# Editing a minibinder against a STAS-like domain

The surface this binder covered was mostly helical: a hydrophobic patch built around a phenylalanine, with acidic side chains at both ends and loop residues off to one side. It belonged to a STAS-like domain-containing protein from Burkholderiaceae, and the binder was a 70-residue minibinder that laid two helices across it. All structures and binding effects described here were computed, and none was measured.

Target sequence: MSAEALILSEVEMVRDDTAHAVTPPKGFYGTRSRAFEFRDQIEHLLDSEAQRIIIEFDGVSATQSFIDELLGVLIVHRGAETVRRLVFKGCSDDLKAIIGFVLNDRIEQLEDANAMRSRH

Starting binder: PEPFDLEEVDSLRRRIMKIYRRIAPEGKAEFLAMIKRVLRAMLKMTSDPEVKARLREYIAEVERMERALQ

In silico complex, binder last:
């Protein structure tokens, strides 16, 4: 009878879907300050090895200002490519439209800034 | 407290028109449909009669722009 090593040589790190998700509680989000903690969570995940970050918007309604602080500021600080790592789930049609506008607005802002730098 | 005031609505309209001018012709109708939904969503969020009136005015403007595309 050989002694069995109790050490599992390598504990495989188990990832589940919630390890890459940000889920604001259901409700109405009317102000920029309500976004700070969720943006911080998204930014920590963006700094990790996560390829996709899920933002669960089920039951969430929000103003343009909240969405801009949550998502628009990310784009301005990290670049438009950041959007490719985000997955928006559970959005109402109203929220999809608000997100779409915020993304268009901030991407245009970045394009204007790039054009100013490219002159001369 | 109110989620936005007249200046925020007017600033939004200015940004909308700036983007609209730059969008390729084939994308303009989809953009206007999105904007109309944004303005209608904002209309549901405010209780200020002056802000409501301004939002209705801008919705009517978007509807005129949609008709002009036809």
């Amino acid at each position: 009878m050989s002694a069995e090593a109790l050490i599992l040589s390598e504990v495989e790190m188990v990832r589940d879907d919630t390890a890459h998700a940000v889920t604001p509680p259901k409700g109405f989000y009317g102000t920029r300050s309500r976004a700070f903690e969720f943006r911080d969570q998204i930014e920590h995940l963006l700094d990790s090895e996560a390829q996709r970050i899920i933002i669960e918007f089920d039951g969430v309604s929000a103003t343009q200002s909240f969405i801009d602080e949550l998502l628009g500021v990310l784009i301005v600080h990290r670049g438009a490519e950041t959007v490719r790592r985000l997955v928006f789930k559970g959005c109402s049609d109203d929220l999809k439209a608000i997100i779409g506008f915020v993304l268009n607005d901030r991407i245009e802002q970045l394009e204007d800034a790039n054009a100013m730098r490219s002159r001369h | 407290p109110e989620p936005f005031d007249l200046e925020e609505v007017d600033s939004l309209r200015r940004r909308i028109m700036k983007i609209y001018r730059r969008i390729a012709p084939e994308g303009k109708a989809e953009f206007l449909a999105m904007i109309k939904r944004v303005l209608r969503a904002m209309l549901k969020m405010t209780s200020d009669p002056e802000v409501k009136a301004r939002l209705r005015e801008y919705i009517a403007e978007v509807e005129r722009m949609e008709r002009a595309l036809q």

On the binder's first helix, L12 and I16 rested against target F101, R15 and I19 met target D105, and R22 paired with target E108 and D112. On its second helix, M34, I35 and V38 covered the patch formed by target A97, I98, G100 and F101. Binder R37, A41 and K44 gathered around target D94, and binder M45 reached target F28 and T63.

Each round edited the working design, meaning the best one up to that point, and was compared with it.

## The loop contact and the acidic ends

Round 1 was P3→L, and in its presence predicted binding appeared diminished. Binder P3, in the N-terminal loop, had only grazed target G30 and T63. Leucine sat against both and reached target F28 too, so the contacts did not explain the loss. Possibly the rigidity of proline was worth more than the extra surface. P3 stayed.

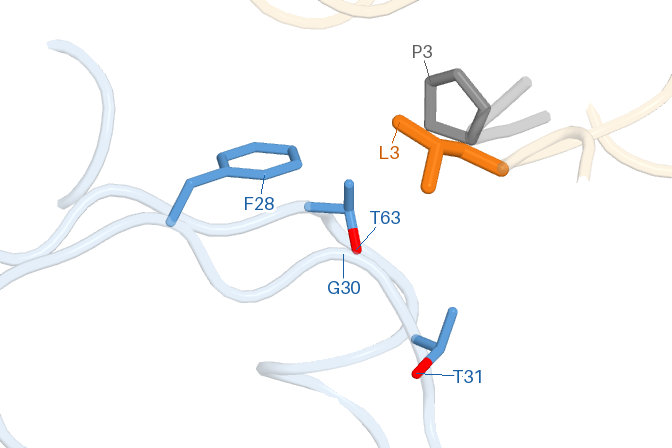
P3→L near target F28, G30, T31 and T63, with the old side chain in gray, the new one in orange and target residues in blue. Only one of the repeated predictions is pictured each time, with dashes for its possible hydrogen bonds; the discussion ignores those that don't recur across predictions.

Here's what R22→Y did in round 2: it sharply lowered predicted affinity. Binder R22 had formed salt bridges with target E108 and D112, whereas the tyrosine variant could not be placed reliably on the target. Tyrosine can donate a hydrogen bond but has no positive charge, which probably left those carboxylates without a suitable partner. The edit was dropped.

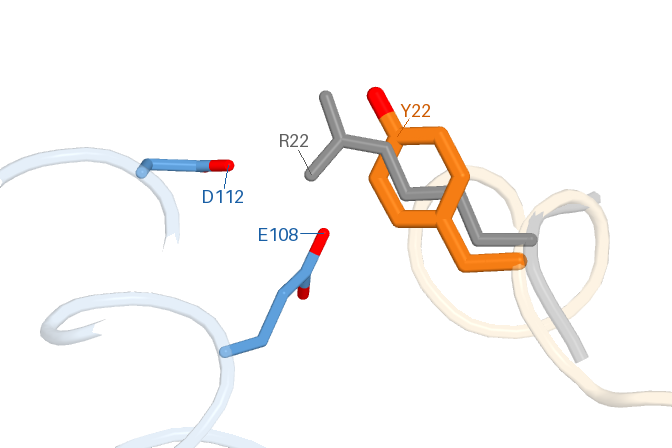
R22→Y laid onto the earlier design's pose, beside target E108 and D112.

For the K44→R variant in round 3, modelled affinity fell relative to the working design. Lysine and arginine each made a salt bridge from the second helix to target D94, so the contacts offered no reason for the difference. The working design kept K44.

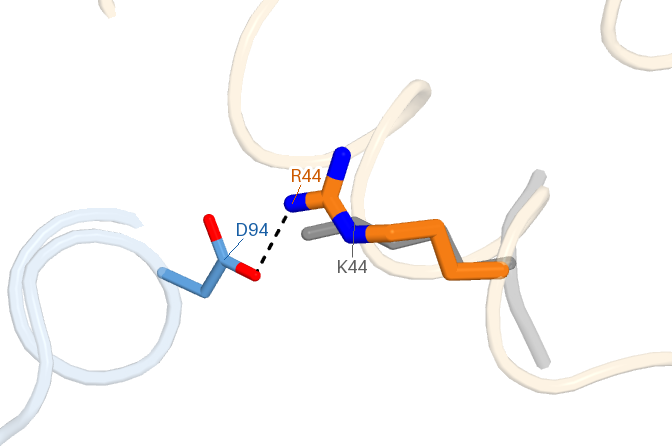
K44→R beside target D94.

The R37→L variant in round 4 showed far poorer predicted binding. Binder R37 had done two jobs, lying against target D93, D94 and A97 and pairing its charge with D94. With leucine, no dependable binding arrangement emerged. A short hydrocarbon side chain was presumably a poor match for two aspartates, and R37 was retained.

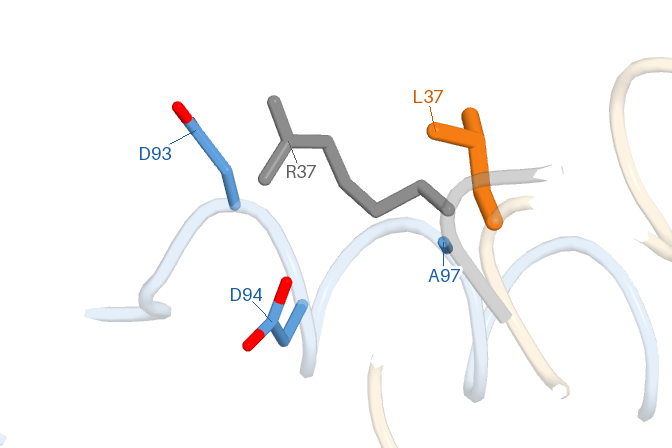
R37→L with target D93, D94 and A97.

With R22→K in round 5, predicted binding appeared enhanced. Lysine made the same salt bridges to target E108 and D112 that arginine had, preserving what tyrosine could not supply. Its smaller charged group may have fitted between the two acids more easily, though the contacts did not show why it came out ahead. K22 became part of the working design.

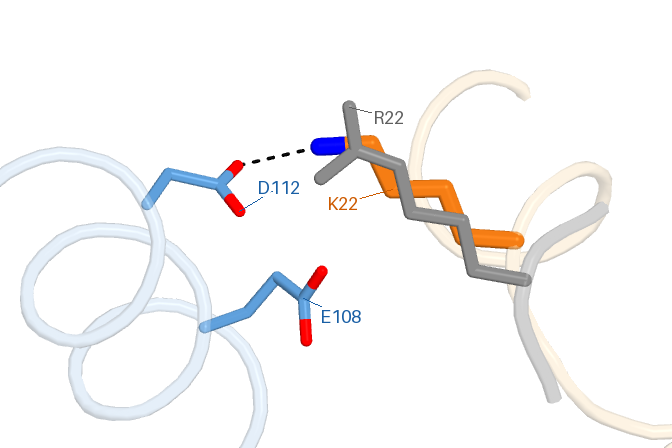
R22→K with target E108 and D112.

Round 6 tried R37→N, which greatly lowered computed affinity. The packing and salt bridge that arginine made around target D94 gave way to a complex too uncertain to interpret. Asparagine is polar yet fared badly, as leucine had, suggesting that this position needed reach, positive charge or both. It was not kept.

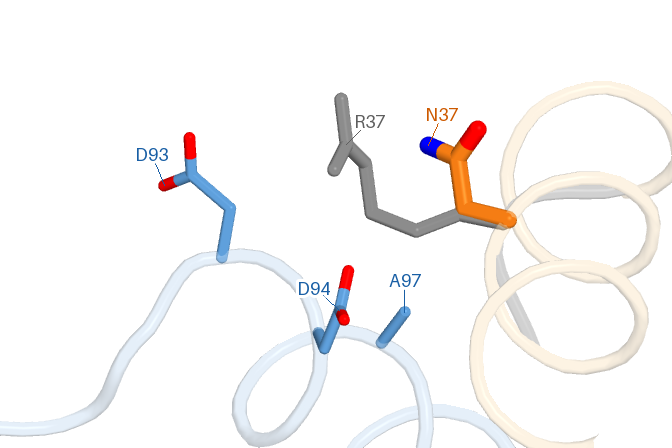
R37→N overlaid on the earlier design's pose, with target D93, D94 and A97.

## The central patch and its borders

For the round 7 variant, I19→Q with V38→I, predicted affinity fell far below that of the working design. Binder Q19 touched target F101 and D105, as isoleucine had. At binder position 38, the larger side chain kept target I98 but traded A97 for F101.

Contacts shifted elsewhere too. Binder E8 gained a salt bridge to target R32 and a hydrogen bond to target S65, and binder L12 reached target Q64. Meanwhile binder M34 lost target G100, and binder R37 no longer packed against target D93 and D94. That looked like a shift in seating that cost more than the new contacts repaid. Neither edit could be blamed separately, and both were discarded.

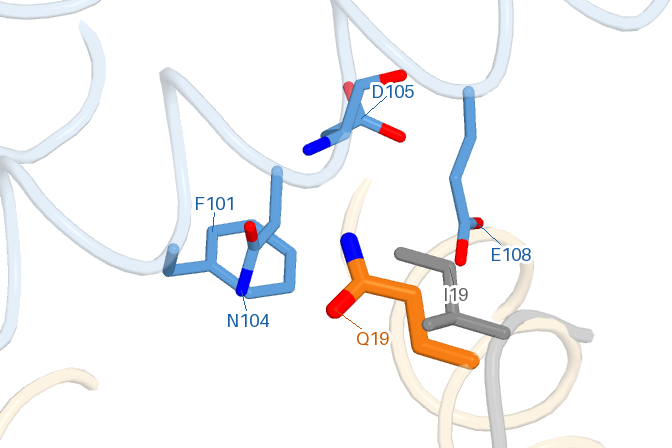
I19→Q among target F101, N104, D105 and E108.

The variant combining R15→H and M34→V in round 8 showed much poorer modelled binding. Binder R15 had paired with target D105, and binder M34 had stretched across target A97, G100 and F101. The variant gave no trustworthy contacts to compare. Histidine is shorter than arginine and mostly neutral, while valine lacks methionine's reach and is less at home in a helix. Either could have hurt, and neither was carried forward.

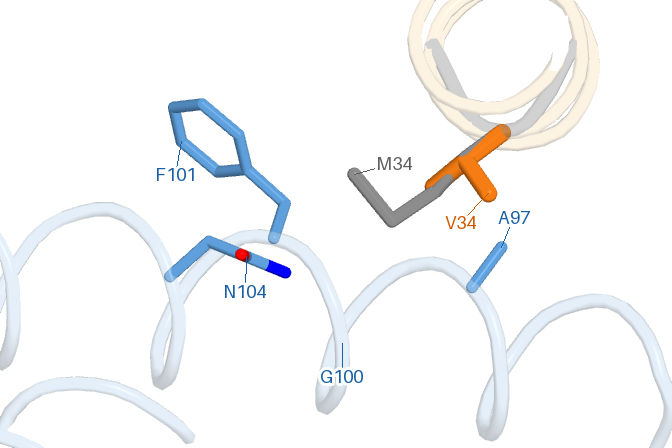
M34→V laid onto the earlier design's pose, facing target A97, G100, F101 and N104.

In the presence of M34→W and R37→Y, in round 9, predicted binding appeared greatly diminished. The original pair had covered the target helix from D93 to F101, but with two aromatics the binder's placement became uncertain. Tryptophan may have been too bulky for the close approach at target A97 and G100. However, tyrosine also removed a charge facing target D94, which might have been enough by itself. Both edits were set aside.

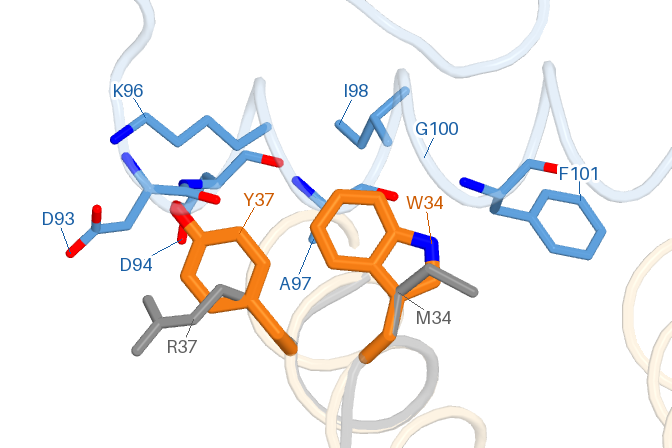
M34→W and R37→Y on the earlier design's pose, with target D93, D94, K96, A97, I98, G100 and F101.

Here's what R37→N and A41→F did together in round 10: they lowered expected affinity by a wide margin. Binder R37 and A41 had both touched target D94, and no convincing complex was found once they were replaced. R37→N had already been very damaging alone, so this showed only that a nearby phenylalanine did not rescue it. The working design was unchanged.

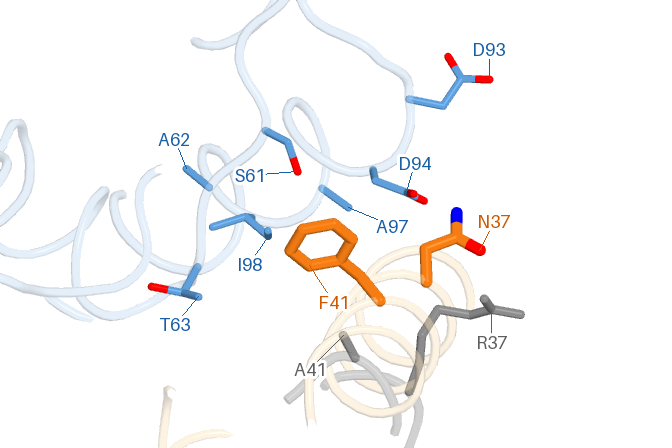
R37→N and A41→F with target S61, A62, T63, D93, D94, A97 and I98.

For I19→M in round 11, computed affinity fell against the working design. Methionine kept the first helix's contacts with target F101 and D105 and added target N104, so lost contact was not the explanation. Perhaps the compact isoleucine filled the space with less flexibility to give up on binding. I19 remained.

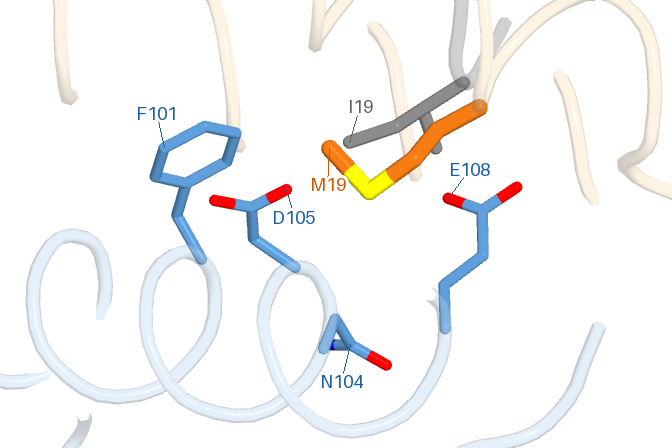
I19→M next to target F101, N104, D105 and E108.

The I19→A variant in round 12 showed far poorer predicted binding. Where isoleucine had leaned on target F101 and D105, alanine offered only a methyl group, and the binder no longer had a well-defined position. Alanine suits helices, so missing bulk was a likelier cause than a weakened helix. Taken with round 11, this suggested that both size and shape mattered here, and isoleucine was kept again.

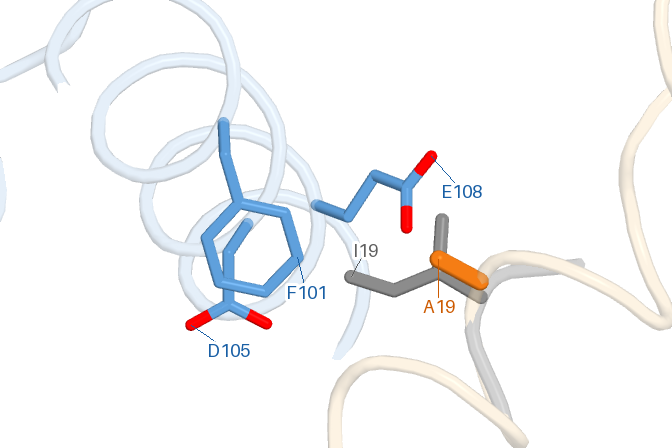
I19→A next to target F101, D105 and E108.

## Around target F28, F101 and the neighbouring acids

With M45→L in round 13, modelled binding appeared severely diminished. Binder M45 had extended from the second helix to target F28 and T63, while the leucine variant yielded no reliable placement. Both side chains are hydrophobic, but leucine is shorter and branched, so it may have been unable to follow the same path. Methionine stayed.

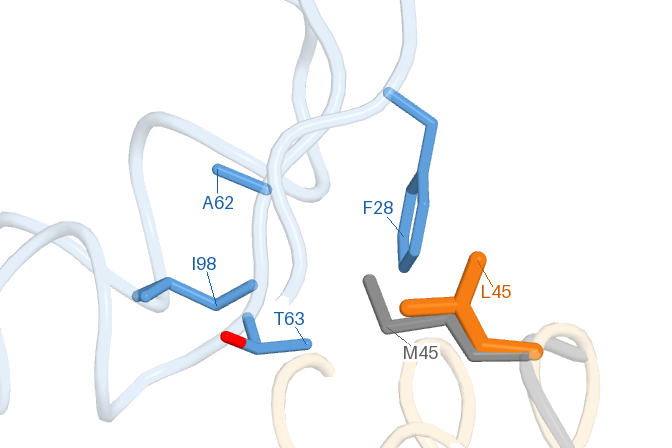
M45→L overlaid on the earlier design's pose, near target F28, A62, T63 and I98.

Round 14 paired K22→R with I35→F, and this steeply lowered predicted affinity. Binder K22 had bridged target E108 and D112, and binder I35 had touched target F101. The new contacts could not be established. Because K22→R restored the original residue, this variant was simply the starting binder plus I35→F. The starting binder had a defined interface, which pointed to phenylalanine as the main problem, perhaps through crowding at target F101. Neither edit was adopted.

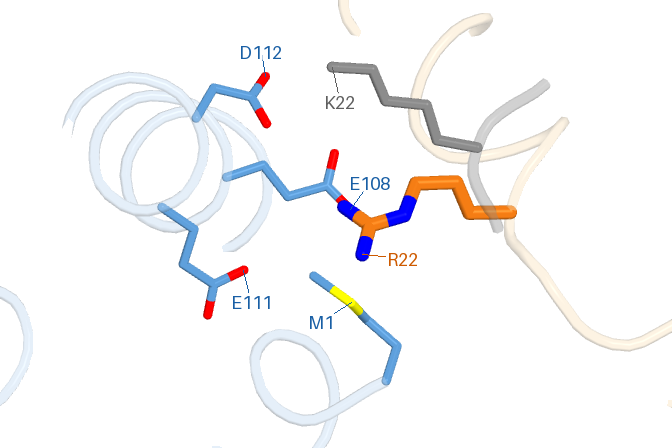
K22→R with target M1, E108, E111 and D112.

For L12→Y in round 15, expected affinity fell a long way. Binder L12 had sat against target F101, and with tyrosine the model settled on no credible arrangement. A rigid ring tipped with a hydroxyl was plausibly too large or too polar for that spot, and the edit was rejected.

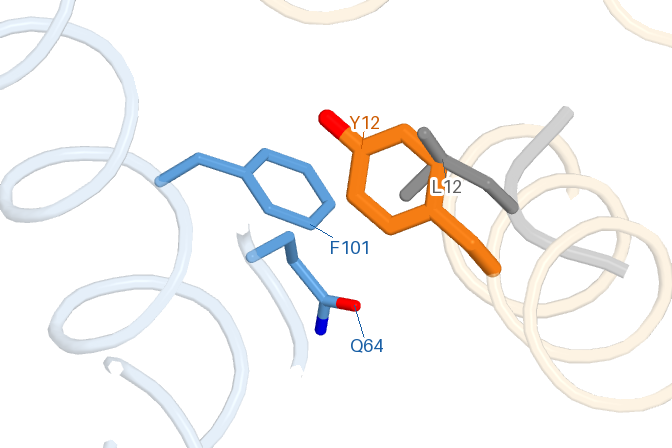
L12→Y beside target Q64 and F101.

The variant carrying L12→M and K44→R in round 16 showed much better predicted binding. Binder M12 lay against target F101 as leucine had, and binder R44 preserved the salt bridge to target D94. Away from both edits, binder P3 gained contact with target F28.

Flexible methionine may have adapted to the target's ring better than leucine or tyrosine could. It was tempting to give it the credit, since K44→R alone had lost ground in round 3. That test preceded R22→K, though, and L12→M was never tried alone, so the gain belonged to the pair. Both entered the working design.

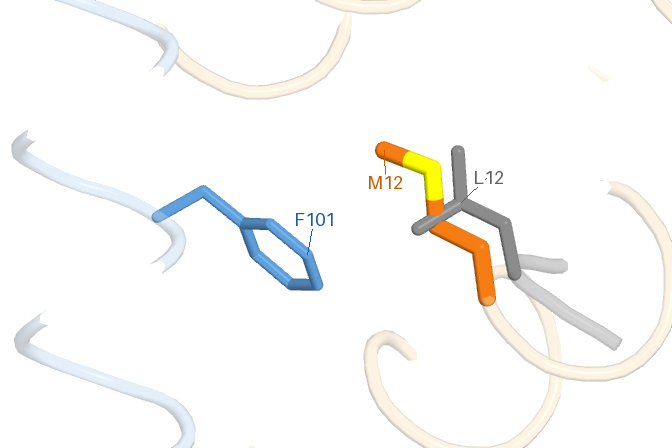
L12→M beside target F101.

In the presence of R15→I, in round 17, computed binding appeared greatly diminished. Binder R15 had both rested against target D105 and formed a salt bridge with it, whereas the isoleucine variant could not be positioned with any certainty. The likely cost was leaving that aspartate facing a hydrocarbon with no countercharge. R15 was kept.

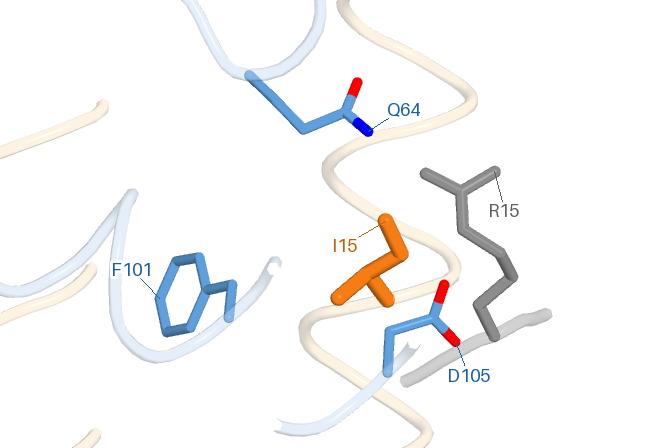
R15→I with target Q64, F101 and D105.

## The interface as a whole

The best design overall came from round 16 and carried L12→M, R22→K and K44→R. Its predicted binding was far better than that of the starting binder, and its interface was modelled with confidence.

Final binder: PEPFDLEEVDSMRRRIMKIYRKIAPEGKAEFLAMIKRVLRAMLRMTSDPEVKARLREYIAEVERMERALQ

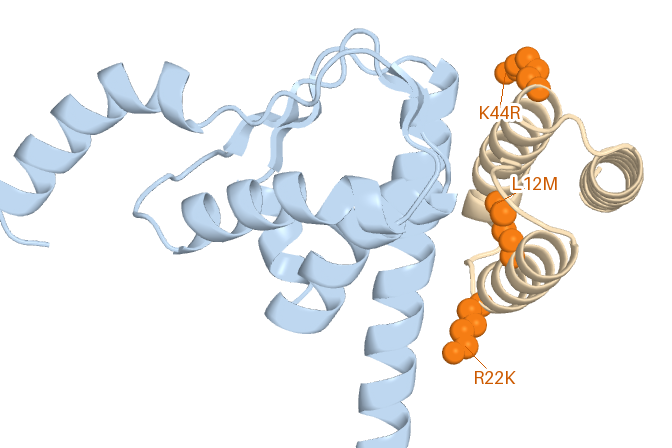
The whole final complex, with the target in pale blue, the binder in pale orange and side chains that differ from the start as orange spheres.

The predictions favored a hydrophobic, non-aromatic centre on the binder. M12, I16, M34 and I35 surrounded target F101, V38 covered target A97 and I98, and M45 reached target F28 and T63, joined there by binder P3 and F4. Isoleucine was the best residue tried at binder position 19, where it finally lay against target N104, D105 and E108. Binder F4 and I16 were never edited, so their roles rested on the modelled structure alone.

At both acidic ends, the predictions favored long, positively charged side chains. Binder R15 met target D105, K22 met target E108 and D112 with support from the untested K18, and R37 and R44 flanked the small A41 at target D94. Lysine beat arginine at position 22, while arginine at 44 was favored only in company with M12.

The predictions argued against removing the charge at binder positions 15, 22 or 37, shrinking I19, or swapping M45 for leucine. Every variant with an aromatic at binder position 12, 34, 35 or 41 also fared badly, though several carried a second edit. Extra contacts alone were no sign of improvement: the favored edits kept each position's charge or hydrophobic character and adjusted its shape.